The binder covered a patch of a DUF2203 family protein from the Nitrospinae/Tectomicrobia group, where helices, short strands and a loop offered both hydrophobic and charged side chains.

Target sequence: MSKKYFTVEEANRLLPEIIPILRRLMRLHRSISTIAPREVKRLARSRAQNGGSAQGNRYLHDYRQFRSWLLRLQEMGVLLKDVEQGLIDFPHLREGREVYLCWQLGEKGITYWHEIHAGYAGRQPL

Starting nanobody: EVQLVESGGGVVQPGGSLRLSCVASRIISSTSDIAWYRQTPGNQRDWLATIQYYGPPKYADSVKGRFTVSRDNAKNTVYLQMNSLRPEDTALYYCRDQNRGYWGQGTLVTVSS

Predicted complex (target, then binder):
Amino acid sequence: MSKKYFTVEEANRLLPEIIPILRRLMRLHRSISTIAPREVKRLARSRAQNGGSAQGNRYLHDYRQFRSWLLRLQEMGVLLKDVEQGLIDFPHLREGREVYLCWQLGEKGITYWHEIHAGYAGRQPL
Amino acid sequence: EVQLVESGGGVVQPGGSLRLSCVASRIISSTSDIAWYRQTPGNQRDWLATIQYYGPPKYADSVKGRFTVSRDNAKNTVYLQMNSLRPEDTALYYCRDQNRGYWGQGTLVTVSS
């Protein structure tokens, strides 16, 4: 099991690649979330019995795409913390201990960190 | 506005079990890391466990193996299953939305004979 720890510079260099992935995840999440959980069950049954519907096929396509892009982000070693707020963390070593570098979509670069257990709400300036 | 409400606290004998619930008023809990803390009088709140948005749950060493955190997104609820309870587990238990910083009001757990 290999764990990637990022320097601030390494994390900043990845942001241009991360941003389009994150924007796609946010769009796909919004699309998926317009379908109520009860409707998801109905759409799955319709697909099994009737070959699906346009709404059901779109939902499944978007869900598969979401999972694919999420895997891509995870393979880079990046932690998705809130898809609605565009929030990600990067594992980082600070004075010999693991912390998270914290970045939210719209911020210019990596300028915050937090303890693993504190979350975005507990982030501190670098 | 998001409110977090803990429930399931009570009095239990040593070795017993309790399941705490943390219910969020909005779906925010389904996209946030949610953590459990506890507090004894005169002390700071101690972190116990976190259920991540994506990723495995994490536990403090003091509760690992005895406590299990889980999530039911359909109900906007996070659970803390507490087994093999000890008198030192007596505390006020809180849940917290780690992304937004909201705390619940707490639920009291008392472990005594």

All structures were computed, and each mutation's effect was inferred from the predicted interface rather than measured. Numbering is sequential along each chain. Mutations refer to the binder and were made on the baseline, the best design so far.

## Round 1

This round combined p.Asp33Glu+p.Tyr53Phe+p.Arg96Gln. Asp33 had formed a salt bridge with target Lys81, Tyr53 had grazed target His29, and Arg96 had hydrogen-bonded to the target's Ala118 backbone. The variant's predicted interaction lost much strength against the baseline. No reliable pose emerged, and no single mutation could be blamed.

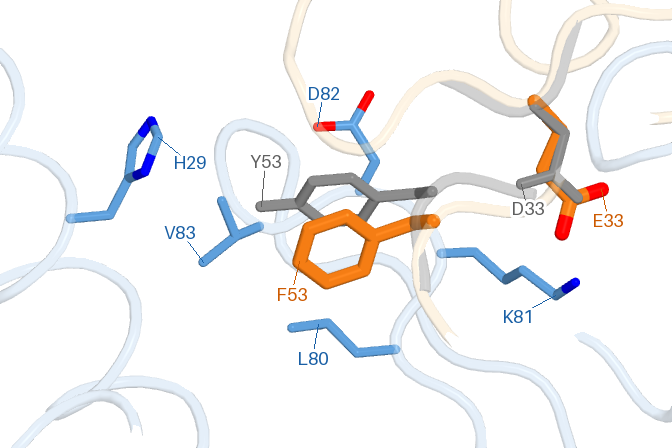
Binder p.Asp33Glu+p.Tyr53Phe overlaid on the earlier pose near target His29 and Lys81, with old side chains gray, new ones orange and target residues blue. Throughout, dashed lines are the polar contacts of just the one model drawn; some don't hold up in repeat predictions, and the text doesn't count them.

## Round 2

The mutation p.Asn99Leu replaced a CDR3 residue that hydrogen-bonded to target Asp82 and rested against target Leu87. Compared with the baseline, it produced looser predicted binding. The pose was uncertain, but leucine's longer reach may have fitted this spot poorly.

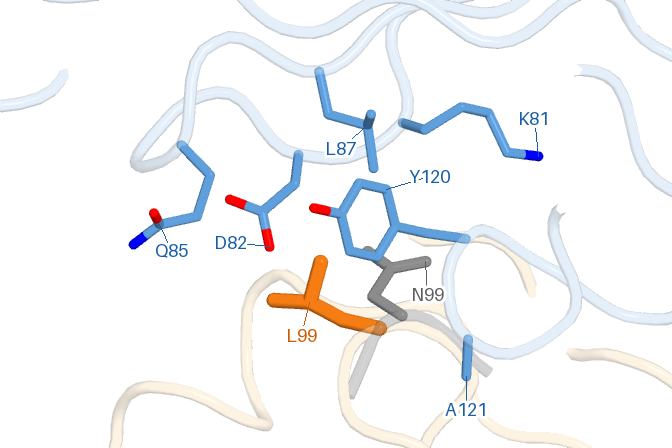
Binder p.Asn99Leu beside target Asp82 and Leu87.

## Round 3

In p.Asp33Thr+p.Tyr54Trp, the mutated residues were the partner of target Lys81 and a CDR2 tyrosine lying against target Phe66, Leu70 and Leu80. Versus the baseline, the pair was predicted to bind far worse. The model found no dependable pose. Tryptophan may have crowded the hydrophobic patch, though its effect was not isolated.

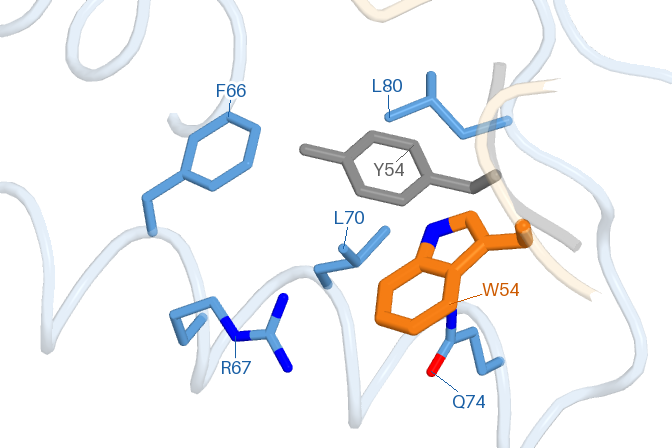
Binder p.Tyr54Trp overlaid on the earlier pose near target Phe66, Leu70 and Leu80.

## Round 4

Next came p.Thr31Ser+p.Gln98Tyr. Thr31 had touched target Glu84, while Gln98 hydrogen-bonded to the target backbone at His117, Tyr120 and Ala121. The modelled interaction was weaker than the baseline's. With the pose unresolved, either a lost methyl group or an added ring could have been responsible.

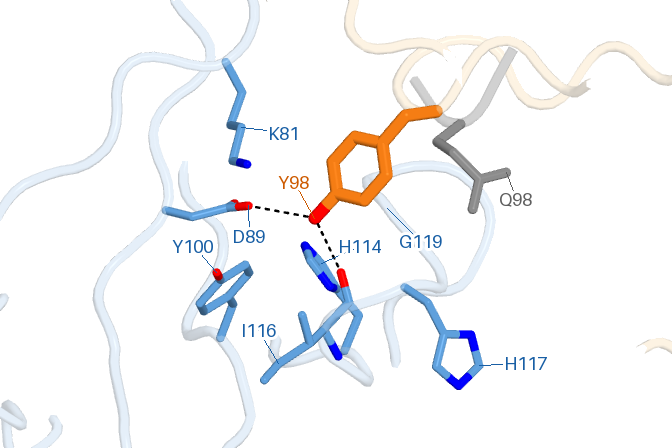
Binder p.Gln98Tyr near target Ile116, His117 and Gly119.

## Round 5

The mutation p.Ile28Thr changed a CDR1 residue with no steady hold on the target. It produced tighter predicted binding than the baseline and was carried forward. Thr28 made no lasting contact either, but binder Thr31 now met target Val83, suggesting an indirect effect on the loop.

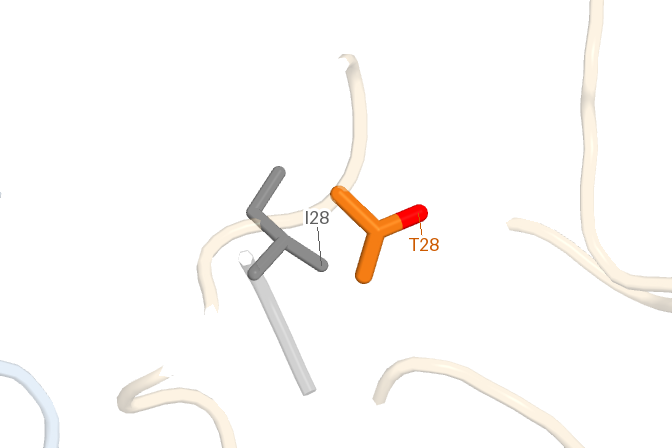
Binder p.Ile28Thr, with no target residue close enough to draw.

## Round 6

With p.Ser32Arg, a small residue that brushed target Asp82 became long and positive. Versus the baseline, the variant was predicted to bind far worse. It had no trustworthy pose. Despite the acidic neighbor, there was probably too little room for arginine.

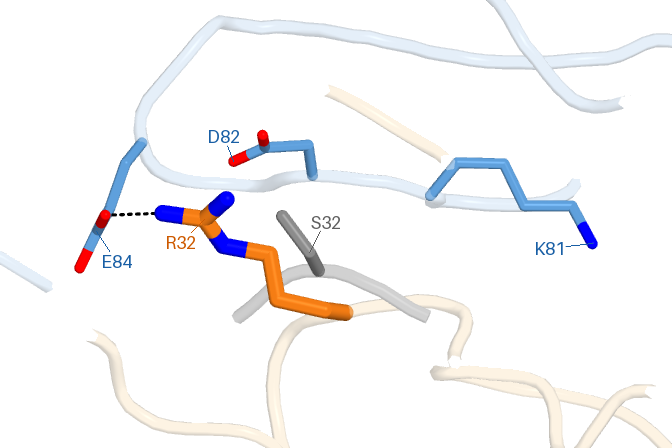
Binder p.Ser32Arg near target Lys81, Asp82 and Glu84.

## Round 7

The mutation p.Asn99Val removed an amide from a residue that now hydrogen-bonded to the target's Lys81 backbone as well as Asp82, and touched target Leu87. The predicted interaction kept about the strength of the baseline, which stayed unchanged. Valine nestled against target Asp82 and Leu87, so compact packing apparently made up for the hydrogen bonds.

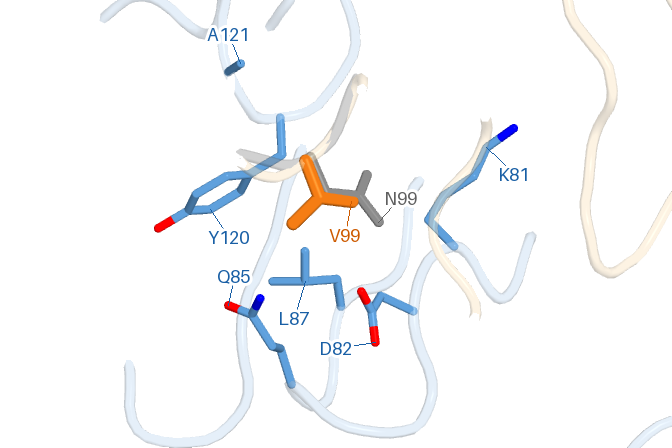
Binder p.Asn99Val beside target Lys81, Asp82 and Leu87.

## Round 8

This round paired p.Tyr54Asn+p.Arg96Lys. Tyr54 had covered target Phe66, Leu70, Leu80 and Val83, and Arg96 had bonded to the target's Ala118 backbone. Compared with the baseline, the pair produced much looser computed binding. No firm pose emerged. Asparagine would cover little of that hydrophobic surface, but the lysine may also have contributed.

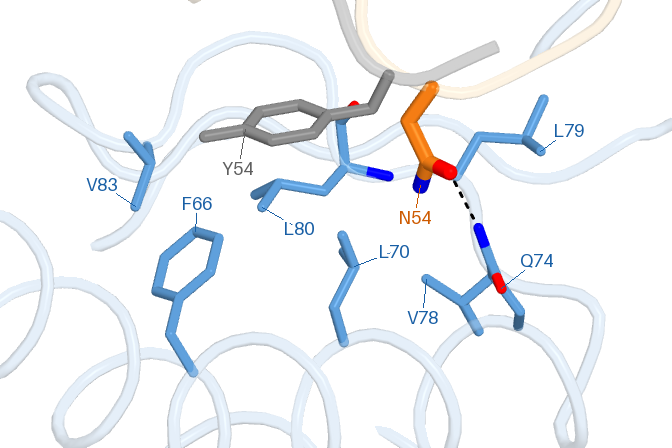
Binder p.Tyr54Asn near target Phe66, Leu70, Leu80 and Val83.

## Round 9

The mutation p.Thr31Trp enlarged a residue that hydrogen-bonded to target Asp82 and lay against target Val83 and Glu84. It was predicted to bind worse than the baseline. Tryptophan kept Val83 and hydrogen-bonded to target His29, but gave up both acidic partners, probably a poor trade. Binder Lys58 also came near the like-charged target Lys3.

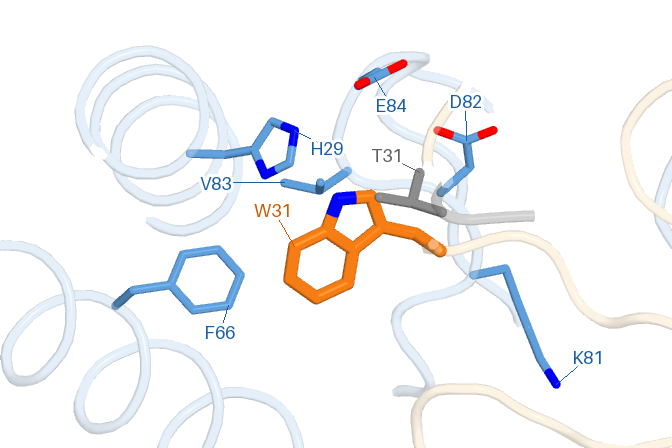
Binder p.Thr31Trp among target His29, Asp82, Val83 and Glu84.

## Round 10

In CDR2, p.Gly55Gln added a side chain where there had been no steady target contact. The predicted interaction gained strength, and the variant became the baseline. Glutamine lay against target Leu79 and hydrogen-bonded to target Lys81 and the Leu80 backbone. This new grip on the strand apparently outweighed the loss of binder Asn99's bond to the target's Lys81 backbone.

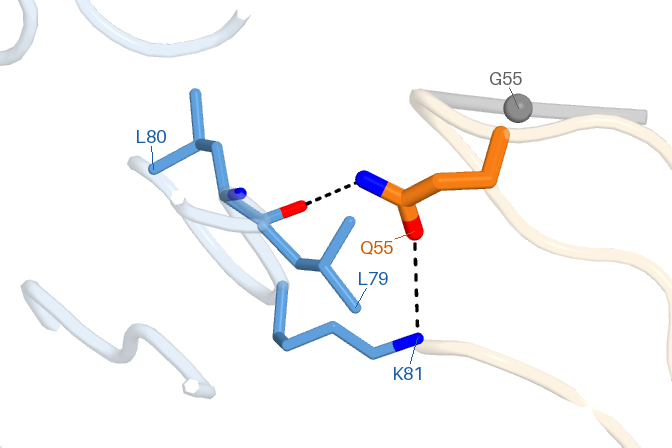
Binder p.Gly55Gln beside target Leu79, Leu80 and Lys81.

## Round 11

The mutation p.Gln55Val replaced that link to target Leu79, Leu80 and Lys81. Compared with the baseline, it produced looser predicted binding. Valine kept only the Leu79 contact, suggesting that the amide's hydrogen bonds mattered. Contacts also shifted elsewhere, with binder Tyr37 and Arg96 losing bonds to the target backbone and binder Thr50 gaining one.

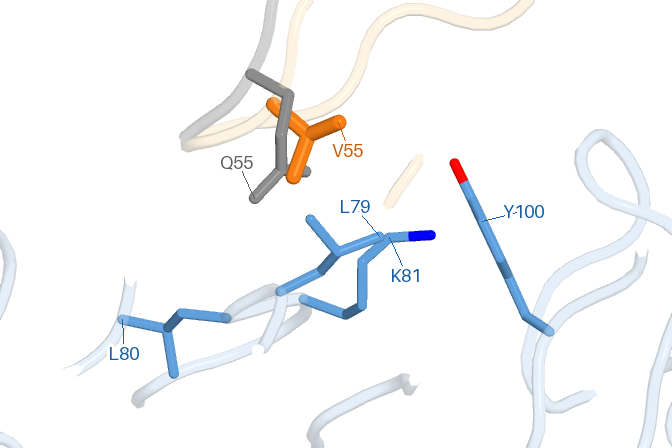
Binder p.Gln55Val beside target Leu79, Leu80 and Lys81.

## Round 12

This round joined p.Lys58Gln+p.Asn99Val. Lys58 had hydrogen-bonded to target Tyr100 and touched target Ile116, while Asn99 engaged target Asp82 and Leu87. Versus the baseline, the pair was predicted to bind better, and both were kept. Gln58 only skimmed the target, and Val99 sat against Asp82 and Leu87. The contacts did not explain the gain. Valine's earlier neutrality hinted at a role for Gln58, though in a different background.

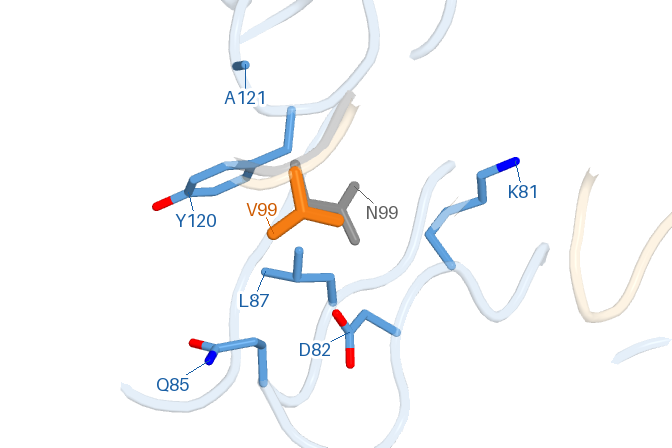
Binder p.Asn99Val next to target Asp82 and Leu87.

## Round 13

The mutation p.Arg100His altered a CDR3 residue in glancing contact with target Asp82, Gln85 and Ala121. The modelled interaction roughly matched the baseline's strength, and the mutation was not adopted. Histidine still grazed Gln85 and Ala121, while binder Ser29 and Ser30 gained hydrogen bonds to target Asp82 and Glu84, respectively. Arginine's charge seemed dispensable.

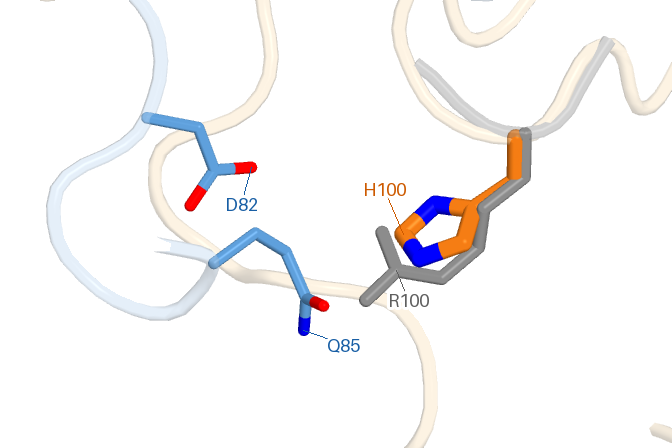
Binder p.Arg100His near target Asp82 and Gln85.

## Round 14

Three mutations came together in p.Ser32Ala+p.Asp33Pro+p.Arg100His. By now Ser32 hydrogen-bonded to target Asp82, Asp33 still paired with target Lys81, and Arg100 remained peripheral. The combination produced tighter predicted binding and became the baseline.

Ala32 brushed target Asp82, Pro33 leaned on target Lys81, and His100 grazed target Ala121. Binder Ser29 gained contacts with target Asp82 and Gln85, and binder Ser30 a backbone hydrogen bond with target Glu84. Proline may have stiffened CDR1 in a useful shape, but no mutation earned the credit alone.

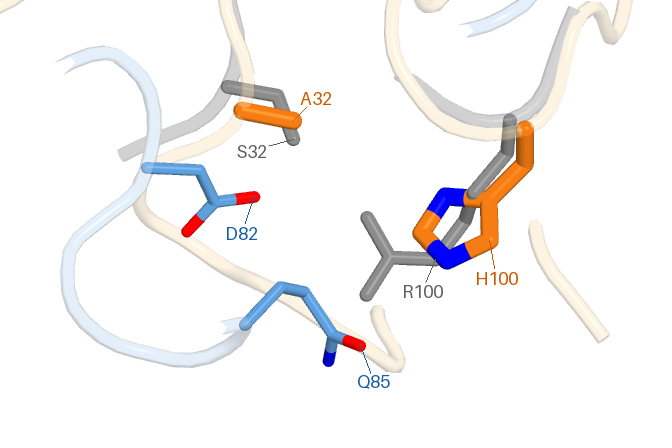
Binder p.Ser32Ala+p.Arg100His near target Asp82 and Gln85.

## Round 15

The mutation p.Ala32Asn enlarged a residue that just reached target Asp82. Versus the baseline, it was predicted to bind far worse. Asparagine made the same faint contact, but binder Ser29 lost target Gln85, and binder Ser30 lost its hydrogen bonds to target Glu84. The extra bulk probably displaced the loop.

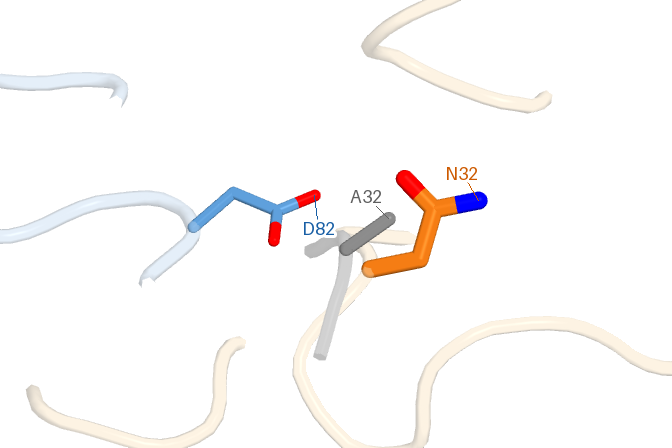
Binder p.Ala32Asn near target Asp82.

## Round 16

With p.Tyr54Arg, a charged side chain replaced the ring covering target Phe66, Leu70, Leu80 and Val83. The predicted interaction fell far below the baseline's strength. No pose could be trusted, but arginine was probably ill suited to so hydrophobic a surface.

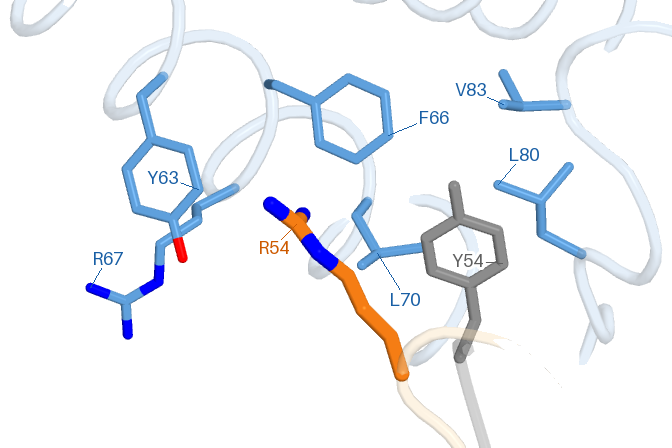
Binder p.Tyr54Arg overlaid on the earlier pose near target Phe66, Leu70, Leu80 and Val83.

## Round 17

This round combined p.Thr31Leu+p.Tyr54Phe+p.Val99Ala. Thr31 had engaged target Asp82, Val83 and Glu84, Tyr54 the hydrophobic patch, and Val99 target Asp82 and Leu87. Compared with the baseline, the trio produced much looser predicted binding. The pose was unresolved, and the costs of losing two hydroxyls and shrinking residue 99 could not be separated.

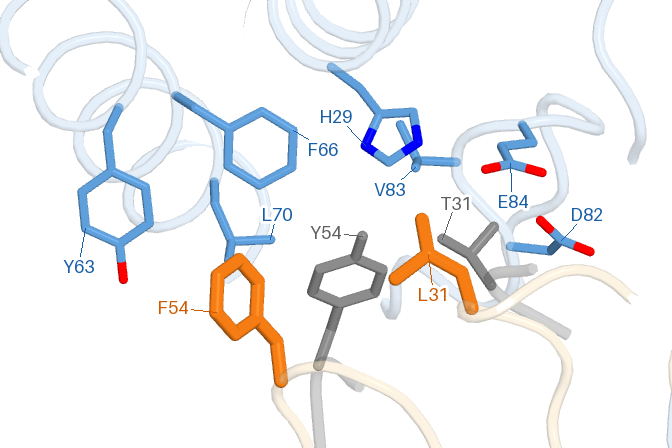
Binder p.Thr31Leu+p.Tyr54Phe overlaid on the earlier pose near target Phe66, Leu70, Asp82 and Glu84.

## What the predictions favored

The best design came from round 14 and carried p.Ile28Thr+p.Ser32Ala+p.Asp33Pro+p.Gly55Gln+p.Lys58Gln+p.Asn99Val+p.Arg100His. It was predicted to bind far better than the start, with a confidently modelled interface.

Final sequence: EVQLVESGGGVVQPGGSLRLSCVASRITSSTAPIAWYRQTPGNQRDWLATIQYYQPPQYADSVKGRFTVSRDNAKNTVYLQMNSLRPEDTALYYCRDQVHGYWGQGTLVTVSS

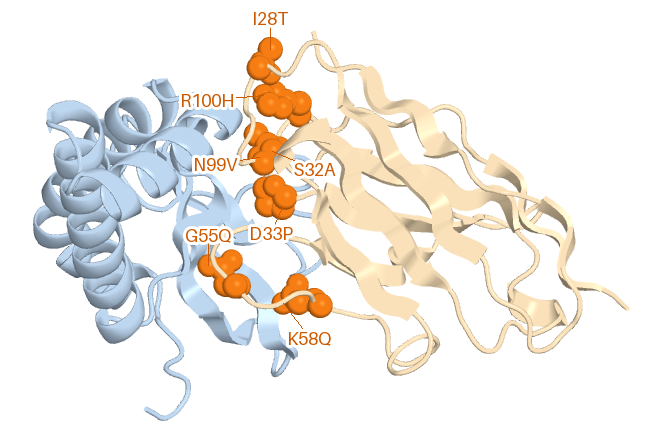
The final complex, with the target pale blue, the binder pale orange and side chains that differ from the start as orange spheres.

The predictions favored tyrosine at binder position 54, over target Phe66, Leu70, Leu80 and Val83, and glutamine at 55, hydrogen-bonding along the adjoining strand. Small hydroxyl-bearing residues at binder positions 29 to 31 suited target Asp82 and Glu84. Binder Tyr37, Arg96 and Gln98 held the backbone of the target loop from His117 to Ala121, while valine or asparagine at 99 fitted against target Leu87. Target Lys81 did not need a salt bridge when binder Gln52, Gln55 and Pro33 surrounded it.

In the binder, the predictions argued against tryptophan at 31, residues larger than serine or alanine at 32, arginine at 54, valine in place of glutamine at 55, and leucine at 99.